Substitutions in a nanobody against an Activator of Hsp90 ATPase homologue

The target is Activator of Hsp90 ATPase homologue 1/2-like C-terminal domain-containing protein.

Target sequence: MDKFERPRLSALGALKRRAEEAVTDKPSFVYVTYIASTPEKVWEALTDADLTAAYWGHRNESDWRPGSRWAHVRTDGSGVEDVVGRVVESKPPTRLVATWAAPAEEDREDRHSRVTFEIQPYEDIVRLTVVHEDLNDEGERSQVGAGWPAVLSNLKSLLETGRTLPQEPWLVPSP

Starting nanobody, numbered sequentially along the chain: QVQLQESGGGLVQAGGSLRLSCAASGNIDAFFRMGWYRQAPGKEREFVAAILDNGGAFYADSVKGRFTISRDNAKNTVYLQMNSLKPEDTAVYYCASGSRTYWGQGTQVTVSS

A model of the two together, with the target as the first chain:
């Protein structure tokens, strides 16, 4: 086992225990990345709608207090919300947990997935772990499995260089 | 605690230029992100531009190509160069730091046709 798989394996262990407790077969996804930044800057990039608009193509709008609603709002002025949810935990600058749902299913709690962001500092870098669990089916897992690496690569580029990637990475065609 | 002071507003004819300044005080680490916002009469405050401490700059679509945000870290000052001004740019312009935790008092920009 190489030295870079321990954090991923630890996150997978937590997912396994949660799934066993829920007696559920719902899919999950885990992604780990490392950013030359600070926890406070990563936190701000995740929670500030002006920053999420720059690297994620959507405004993540919320006051980020536990129990508050959050929304993933288009940047074209339409006000259309492509994702909605509620903040479950908010411990700046290290831990954010929110639910994630299609807008039409906002009142269908059995259809909500859950996203956890963990931000762990180490020297001049942070480890950012994204755990997305209780996905409704393998199709949704496949979608977020393509989406998270693209969005987080763009976030990393912004924080490390001041620029997002030259092309929107979520537009890369499948082989 | 951060204090912000805007300057450089005024009256200008359409097509003209203005340069706004925002002098900031306090801890330099609190200036990861600095931004400009504006509020026209009867409207909500809206995003104009932001700049990160690594030089990354972002703009509202309505000002792209006309406005340029810049930062002088030695002076703890942020600038907004506004070119090709339009009557629609008329507003009170506010400087903000952090996640909009700290705001200046605002400076009036009026663009006449």
């Amino acid at each position: 086992m190489d030295k870079f798989e321990r954090p991923r394996l630890s996150a997978l262990g937590a997912l396994k225990r949660r799934a066993e407790e829920a007696v559920t077969d719902k899919p999950s996804f885990v992604y780990v990345t490392y950013i030359a930044s600070t926890p406070e800057k990563v936190w701000e990039a995740l929670t500030d709608a002006d920053l999420t608009a720059a690297y994620w193509g959507h405004r993540n709008e919320s006051d980020w207090r536990p129990g508050s609603r959050w929304a993933h709002v288009r940047t074209d002025g339409s006000g259309v919300e492509d994702v909605v949810g509620r903040v479950v935990e908010s411990k700046p600058p290290t831990r954010l947990v929110a639910t994630w749902a299609a807008p039409a299913e906002e009142d269908r709690e059995d259809r909500h997935s859950r996203v956890t962001f963990e931000i762990q500092p180490y020297e001049d870098i942070v480890r950012l772990t994204v755990v997305h669990e209780d996905l409704n089916d393998e199709g949704e897992r496949s979608q977020v499995g393509a989406g998270w690496p693209a969005v987080l690569s763009n976030l990393k580029s912004l924080l490390e260089t001041g620029r997002t990637l030259p092309q929107e990475p979520w537009l890369v065609p499948s082989p | 605690q951060v204090q912000l002071q805007e300057s450089g507003g005024g009256l200008v004819q359409a097509g003209g230029s203005l340069r706004l300044s925002c002098a900031a005080s306090g801890n330099i680490d609190a200036f990861f992100r600095m931004g400009w916002y504006r509020q026209a009469p009867g409207k909500e405050r809206e995003f104009v531009a932001a700049i990160l401490d690594n030089g990354g700059a972002f703009y509202a679509d309505s000002v792209k190509g006309r406005f340029t945000i810049s930062r002088d870290n030695a002076k703890n000052t942020v600038y907004l160069q506004m070119n090709s001004l339009k009557p629609e740019d008329t507003a009170v312009y506010y400087c903000a730091s952090g996640s909009r935790t700290y705001w200046g008092q605002g400076t009036q920009v009026t663009v006449s046709s």

All structures and binding effects here are computed predictions, not measurements.

1. The nanobody's Phe32, in CDR1, rests against target Lys41 and Glu44, while Thr101, in CDR3, makes no lasting contact. What happens with tryptophan in place of Phe32 and lysine in place of Thr101?

Prediction: Predicted affinity increases, and both substitutions are kept. Trp32 retains the old contacts, hydrogen-bonds to Glu44 and reaches target Leu51 and Leu159. Lys101 finds no regular partner, so the larger ring may be responsible, though neither change is tested alone.

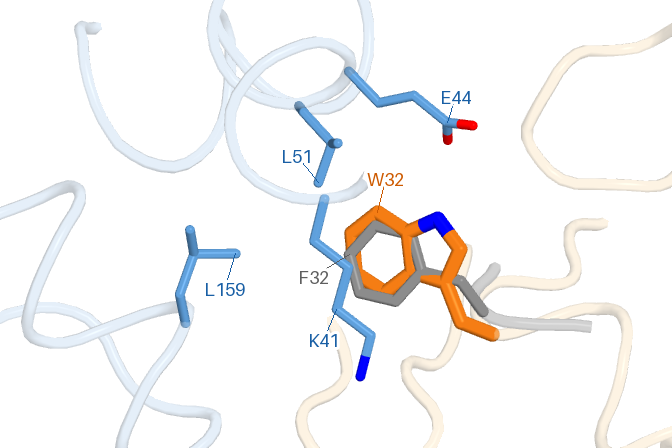
Tryptophan (orange) in place of Phe32 (gray), with target Lys41, Glu44, Leu51 and Leu159 (blue). The close-ups each come from a single predicted structure, whose polar contacts are dashed; a bond that most other predictions lack is treated as absent in the text.

2. In CDR2, Leu52 lies against target Leu158, and Phe58 covers target Asp50, Leu51 and Ala54. What follows from isoleucine in place of Leu52 and leucine in place of Phe58?

Prediction: The variant is predicted to bind more weakly than the best design so far and is dropped. Ile52 meets target Gly162 instead, and Leu58 keeps only Ala54, suggesting poorer coverage of the hydrophobic surface.

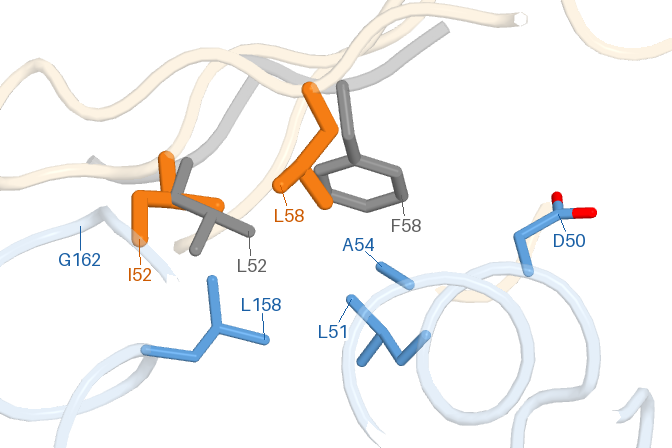
Isoleucine in place of Leu52 and leucine in place of Phe58, with target Leu51, Ala54, Leu158 and Gly162.

3. Leu52 contacts target Leu158, and CDR3's Arg100 forms salt bridges with target Asp48 and Asp50. What about glutamine in place of Leu52 and lysine in place of Arg100?

Prediction: Predicted binding is essentially unchanged, and neither substitution is adopted. Lys100 preserves the salt bridges. Gln52 hydrogen-bonds to Leu158's backbone, perhaps offsetting lost packing, including that of binder Phe58 against Asp50.

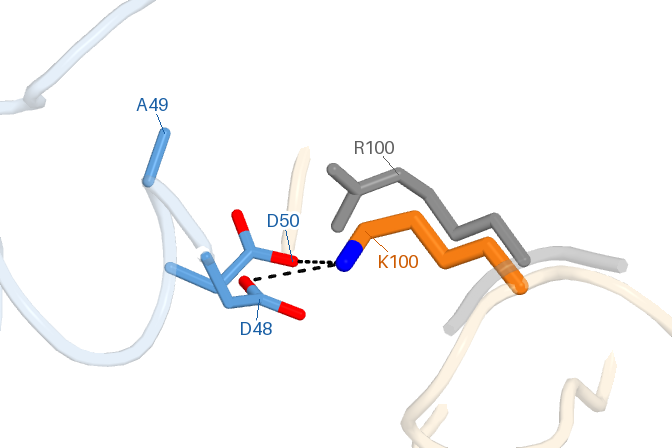
Lysine in place of Arg100, with target Asp48, Ala49 and Asp50.

4. In CDR2, Asp53 pairs with target Lys41, Asn54 hydrogen-bonds to target Leu159's backbone, and Phe58 covers target Asp50, Leu51 and Ala54. How does the design fare with threonine in place of Asp53, aspartate in place of Asn54 and leucine in place of Phe58?

Prediction: Predicted affinity decreases sharply, and the variant is discarded. Its placement is too uncertain for contacts to explain why.

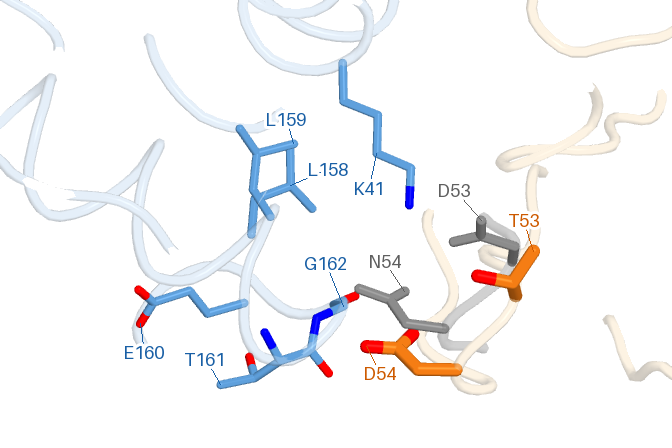
Threonine in place of Asp53 and aspartate in place of Asn54, with target Lys41, Leu158 and Leu159.

5. Trp32 contacts target Lys41, Glu44, Leu51 and Leu159. Its CDR1 neighbour Arg33 forms salt bridges with target Glu44 and Asp48, as binder Asp53 does with Lys41. What comes of arginine in place of Trp32, asparagine in place of Arg33 and glutamine in place of Asp53?

Prediction: Predicted binding is greatly reduced, so the best design so far stands. No reliable arrangement emerges, plausibly because aromatic packing and charge pairing are removed together.

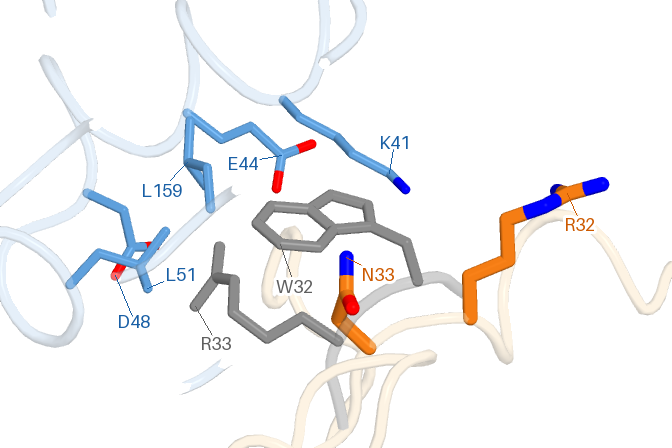
Arginine in place of Trp32 and asparagine in place of Arg33, overlaid on the earlier pose, with target Lys41, Glu44 and Asp48.

6. Arg33 pairs with target Glu44 and Asp48 and leans on target Leu51, while CDR3's Gly98 grazes Asp48. What changes with lysine in place of Arg33 and serine in place of Gly98?

Prediction: This design is predicted to bind more tightly, and both substitutions carry forward. Lys33 bridges to target Asp48 and Asp50, still touching Leu51, and Ser98 just brushes Glu44. Lysine may fit the aspartate pair better, but its contribution cannot be separated from serine's.

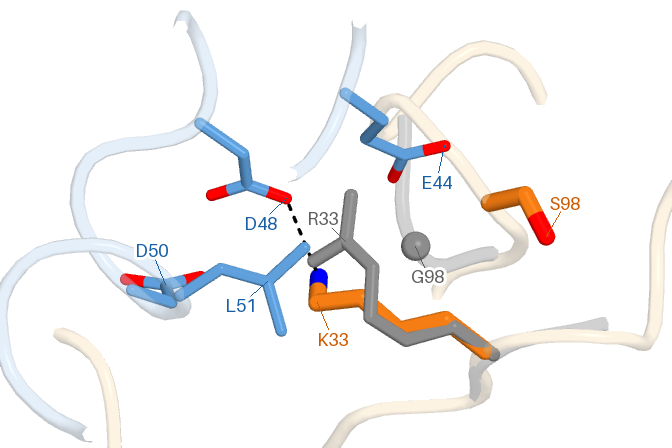
Lysine in place of Arg33 and serine in place of Gly98, with target Glu44, Asp48, Asp50 and Leu51.

7. CDR2's Gly56 and Ala57 only skim target Gly162. What is the effect of leucine in place of Gly56 and proline in place of Ala57?

Prediction: A large decrease in predicted affinity rules the pair out. The complex cannot be modelled reliably; bulk or stiffness here might distort the CDR2 turn.

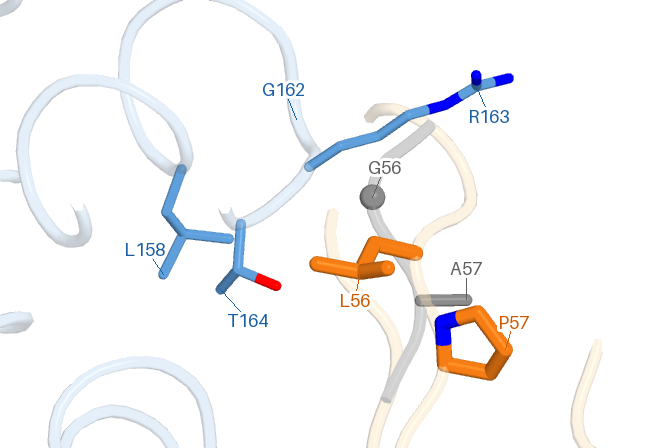
Leucine in place of Gly56 and proline in place of Ala57, with target Leu158, Gly162 and Arg163.

8. Asn54 hydrogen-bonds to the backbone of target Leu158 and Leu159, and Phe58 sits on target Asp50, Leu51 and Ala54. What results from tryptophan in place of Asn54 and arginine in place of Phe58?

Prediction: The variant is predicted to bind far more weakly and is set aside. Its contacts are uncertain, but tryptophan could crowd the helix end, and arginine brings charge to a largely nonpolar patch.

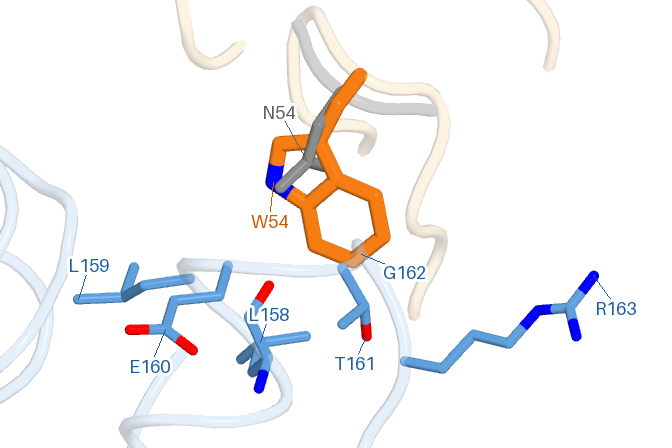
Tryptophan in place of Asn54, superimposed on the earlier pose, with target Leu158 through Arg163.

9. Lys33 forms salt bridges with target Asp48 and Asp50, and binder Asp53 with target Lys41. What happens with tyrosine in place of Lys33 and leucine in place of Asp53?

Prediction: Predicted binding is strongly reduced, and neither is retained. The nanobody has no well-defined position, possibly because neutral side chains cannot replace those charge pairs.

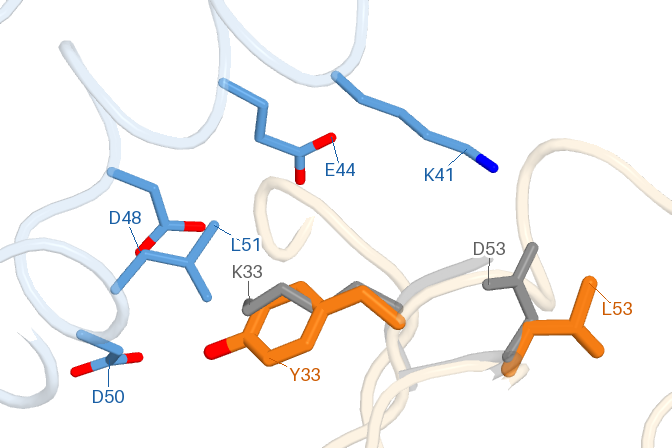
Tyrosine in place of Lys33 and leucine in place of Asp53, with target Lys41, Asp48 and Asp50.

10. Trp32 spans target Lys41, Glu44, Leu51 and Leu159, while Phe58 meets target Asp50, Leu51 and Ala54. How do leucine in place of Trp32 and tryptophan in place of Phe58 compare?

Prediction: Predicted affinity decreases, and the best design so far stays. Leu32 keeps the packing partners and adds target Ala45, but Trp58 loses Asp50. Despite new backbone hydrogen bonds from CDR1, binder Ser99 loses its backbone bond to Glu44, and Arg100 its salt bridge to target Asp48. A shifted fit may be the cause.

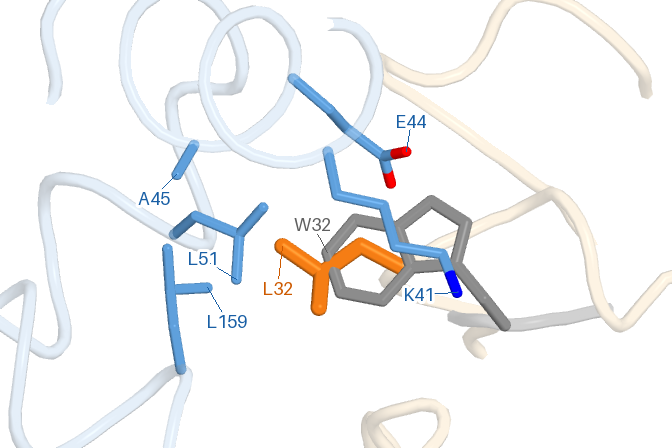
Leucine in place of Trp32, with target Lys41, Glu44, Ala45, Leu51 and Leu159.

11. Trp32 and CDR3's Ser99 both hydrogen-bond to target Glu44, and Arg100 pairs with target Asp48 and Asp50. What follows from phenylalanine in place of Trp32, arginine in place of Ser99 and glutamine in place of Arg100?

Prediction: Predicted binding is improved, and all three are kept. Phe32 gives up the hydrogen bond and target Leu51, and Gln100 scarcely reaches the aspartates. However, Arg99 lies along Glu44 and keeps a backbone bond to it, binder Ser98 hydrogen-bonds to Glu44, and binder Leu52 picks up Leu51. These gains may outweigh the lost salt bridges, though the contacts do not settle it.

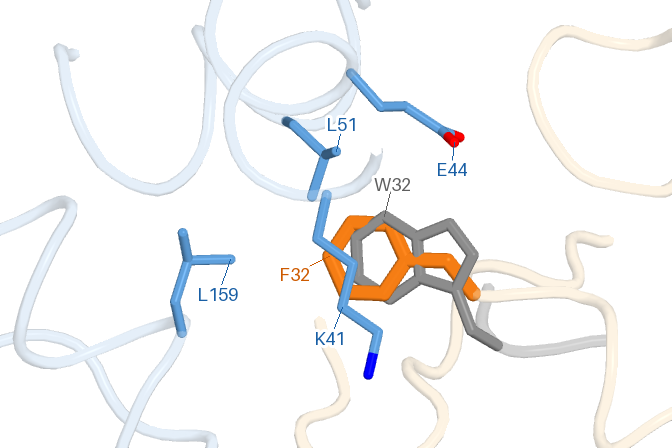
Phenylalanine in place of Trp32, with target Lys41, Glu44, Leu51 and Leu159.

12. Phe32 rests on target Lys41, Glu44 and Leu159, and Asn54 bonds to the target backbone at Leu158 and Leu159. What about arginine in place of Phe32 and phenylalanine in place of Asn54?

Prediction: Predicted affinity decreases steeply, and both are dropped. Arg32 contacts target Glu40 instead, while Phe54 touches target Leu159 and Gly162 without hydrogen bonding. Binder Phe58 also leaves target Asp50 and Leu51, suggesting that the disturbance spreads across the interface.

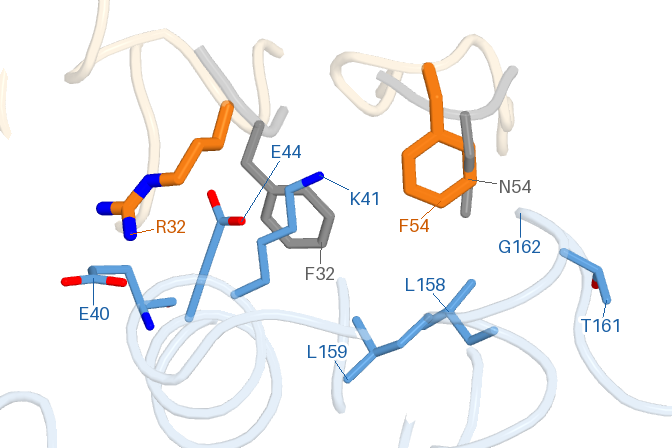
Arginine in place of Phe32 and phenylalanine in place of Asn54, with target Glu40, Lys41, Leu159 and Gly162.

13. Gly56 lightly touches target Gly162, and Arg99 holds target Glu44 through packing and a backbone hydrogen bond. What comes of lysine in place of Gly56 and proline in place of Arg99?

Prediction: The nanobody is predicted to bind much more weakly, so neither carries forward. No dependable geometry emerges. Proline lacks a backbone amide hydrogen, and replacing glycine may strain CDR2; either could matter.

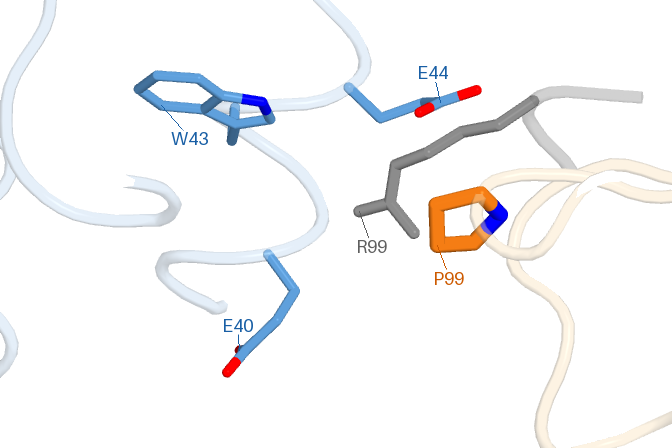
Proline in place of Arg99, with target Glu40, Trp43 and Glu44.

14. Asn54 hydrogen-bonds to the backbone of target Leu158 and Leu159, and Ser98 to target Glu44. What changes with aspartate in place of Asn54 and tryptophan in place of Ser98?

Prediction: Predicted binding is greatly reduced, and the variant is discarded. Asp54 makes only glancing contacts, probably because its carboxylate cannot donate hydrogen bonds to backbone carbonyls. Trp98 presses against target Glu44 and Asp48, perhaps displacing binder Arg99, which loses its hold on Glu44.

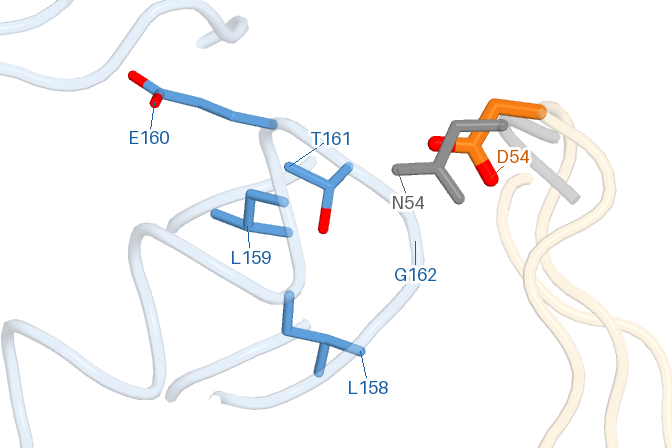
Aspartate in place of Asn54, with target Leu158 through Gly162.

15. Phe32 contacts target Lys41, Glu44 and Leu159, while Gly56 grazes target Gly162. What is the effect of glutamate in place of Phe32 and valine in place of Gly56?

Prediction: There is a large decrease in predicted affinity, and neither is adopted. The binding mode is unresolved, although repulsion from Glu44 or a strained CDR2 turn could contribute.

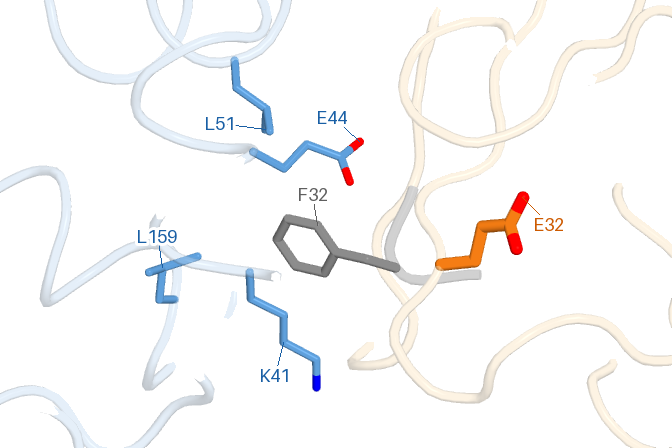
Glutamate in place of Phe32, overlaid on the earlier pose, with target Lys41, Glu44 and Leu159.

16. Phe32 lies against target Lys41, Glu44 and Leu159, Gly56 skims target Gly162, and binder Ser98 bonds to Glu44. What results from valine in place of Phe32, glutamate in place of Gly56 and tyrosine in place of Ser98?

Prediction: This variant is predicted to bind far more weakly and is not kept. Without a trustworthy placement, contacts cannot show which substitution is responsible.

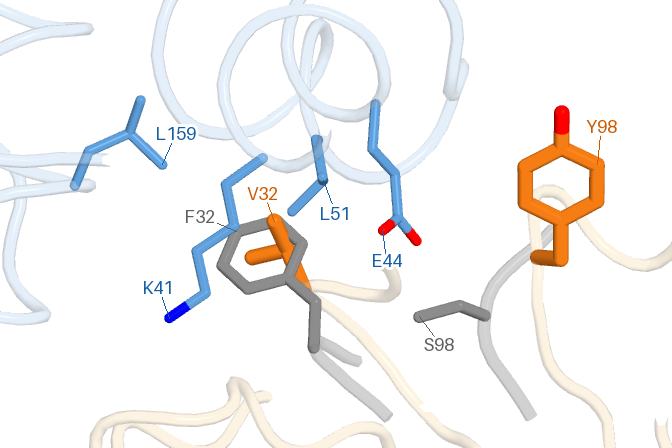
Valine in place of Phe32 and tyrosine in place of Ser98, with target Lys41, Glu44, Leu51 and Leu159.

The best design overall comes from round 11 and is predicted to bind far more tightly than the start, with a confidently modelled interface. It carries lysine in place of Arg33, serine in place of Gly98, arginine in place of Ser99, glutamine in place of Arg100 and lysine in place of Thr101.

Final sequence: QVQLQESGGGLVQAGGSLRLSCAASGNIDAFFKMGWYRQAPGKEREFVAAILDNGGAFYADSVKGRFTISRDNAKNTVYLQMNSLKPEDTAVYYCASSRQKYWGQGTQVTVSS

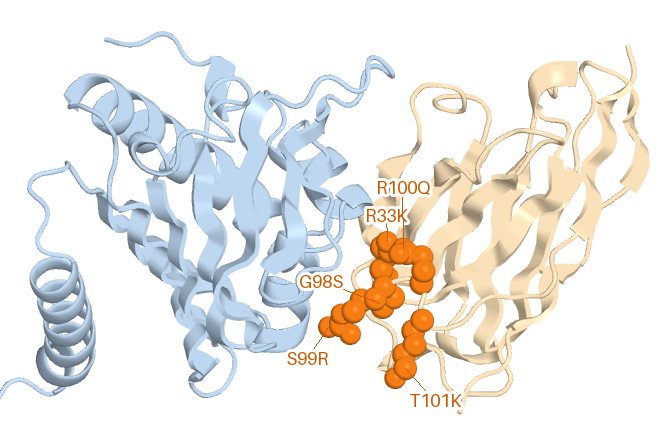
The final complex, with the target pale blue, the nanobody pale orange and side chains that differ from the start as orange spheres.

The predictions favor a binder that combines hydrophobic packing with matched charges. An aromatic ring at position 32 covers target Lys41, Glu44 and Leu159, while binder Leu52 and Phe58 together cover target Leu51, Ala54 and Leu158. Lysine at 33 meets target Asp48 and Asp50, and aspartate at 53 meets Lys41. Framework Tyr37 and Phe47, never varied, also contact Asp50. Hydrogen bonds complete the site: Asn54's amide holds the target backbone at Leu158 and Leu159, and the small Ser98 and Arg99's backbone hold target Glu44. A positive charge at 100 appears dispensable in this setting.

The predictions disfavor charge at 32, neutral residues at 33 and 53, acidic or aromatic residues at 54, replacement of Gly56 or Phe58, large rings at 98, and proline at 57 or 99. Each of these cautions is inferred from substitutions made in combination.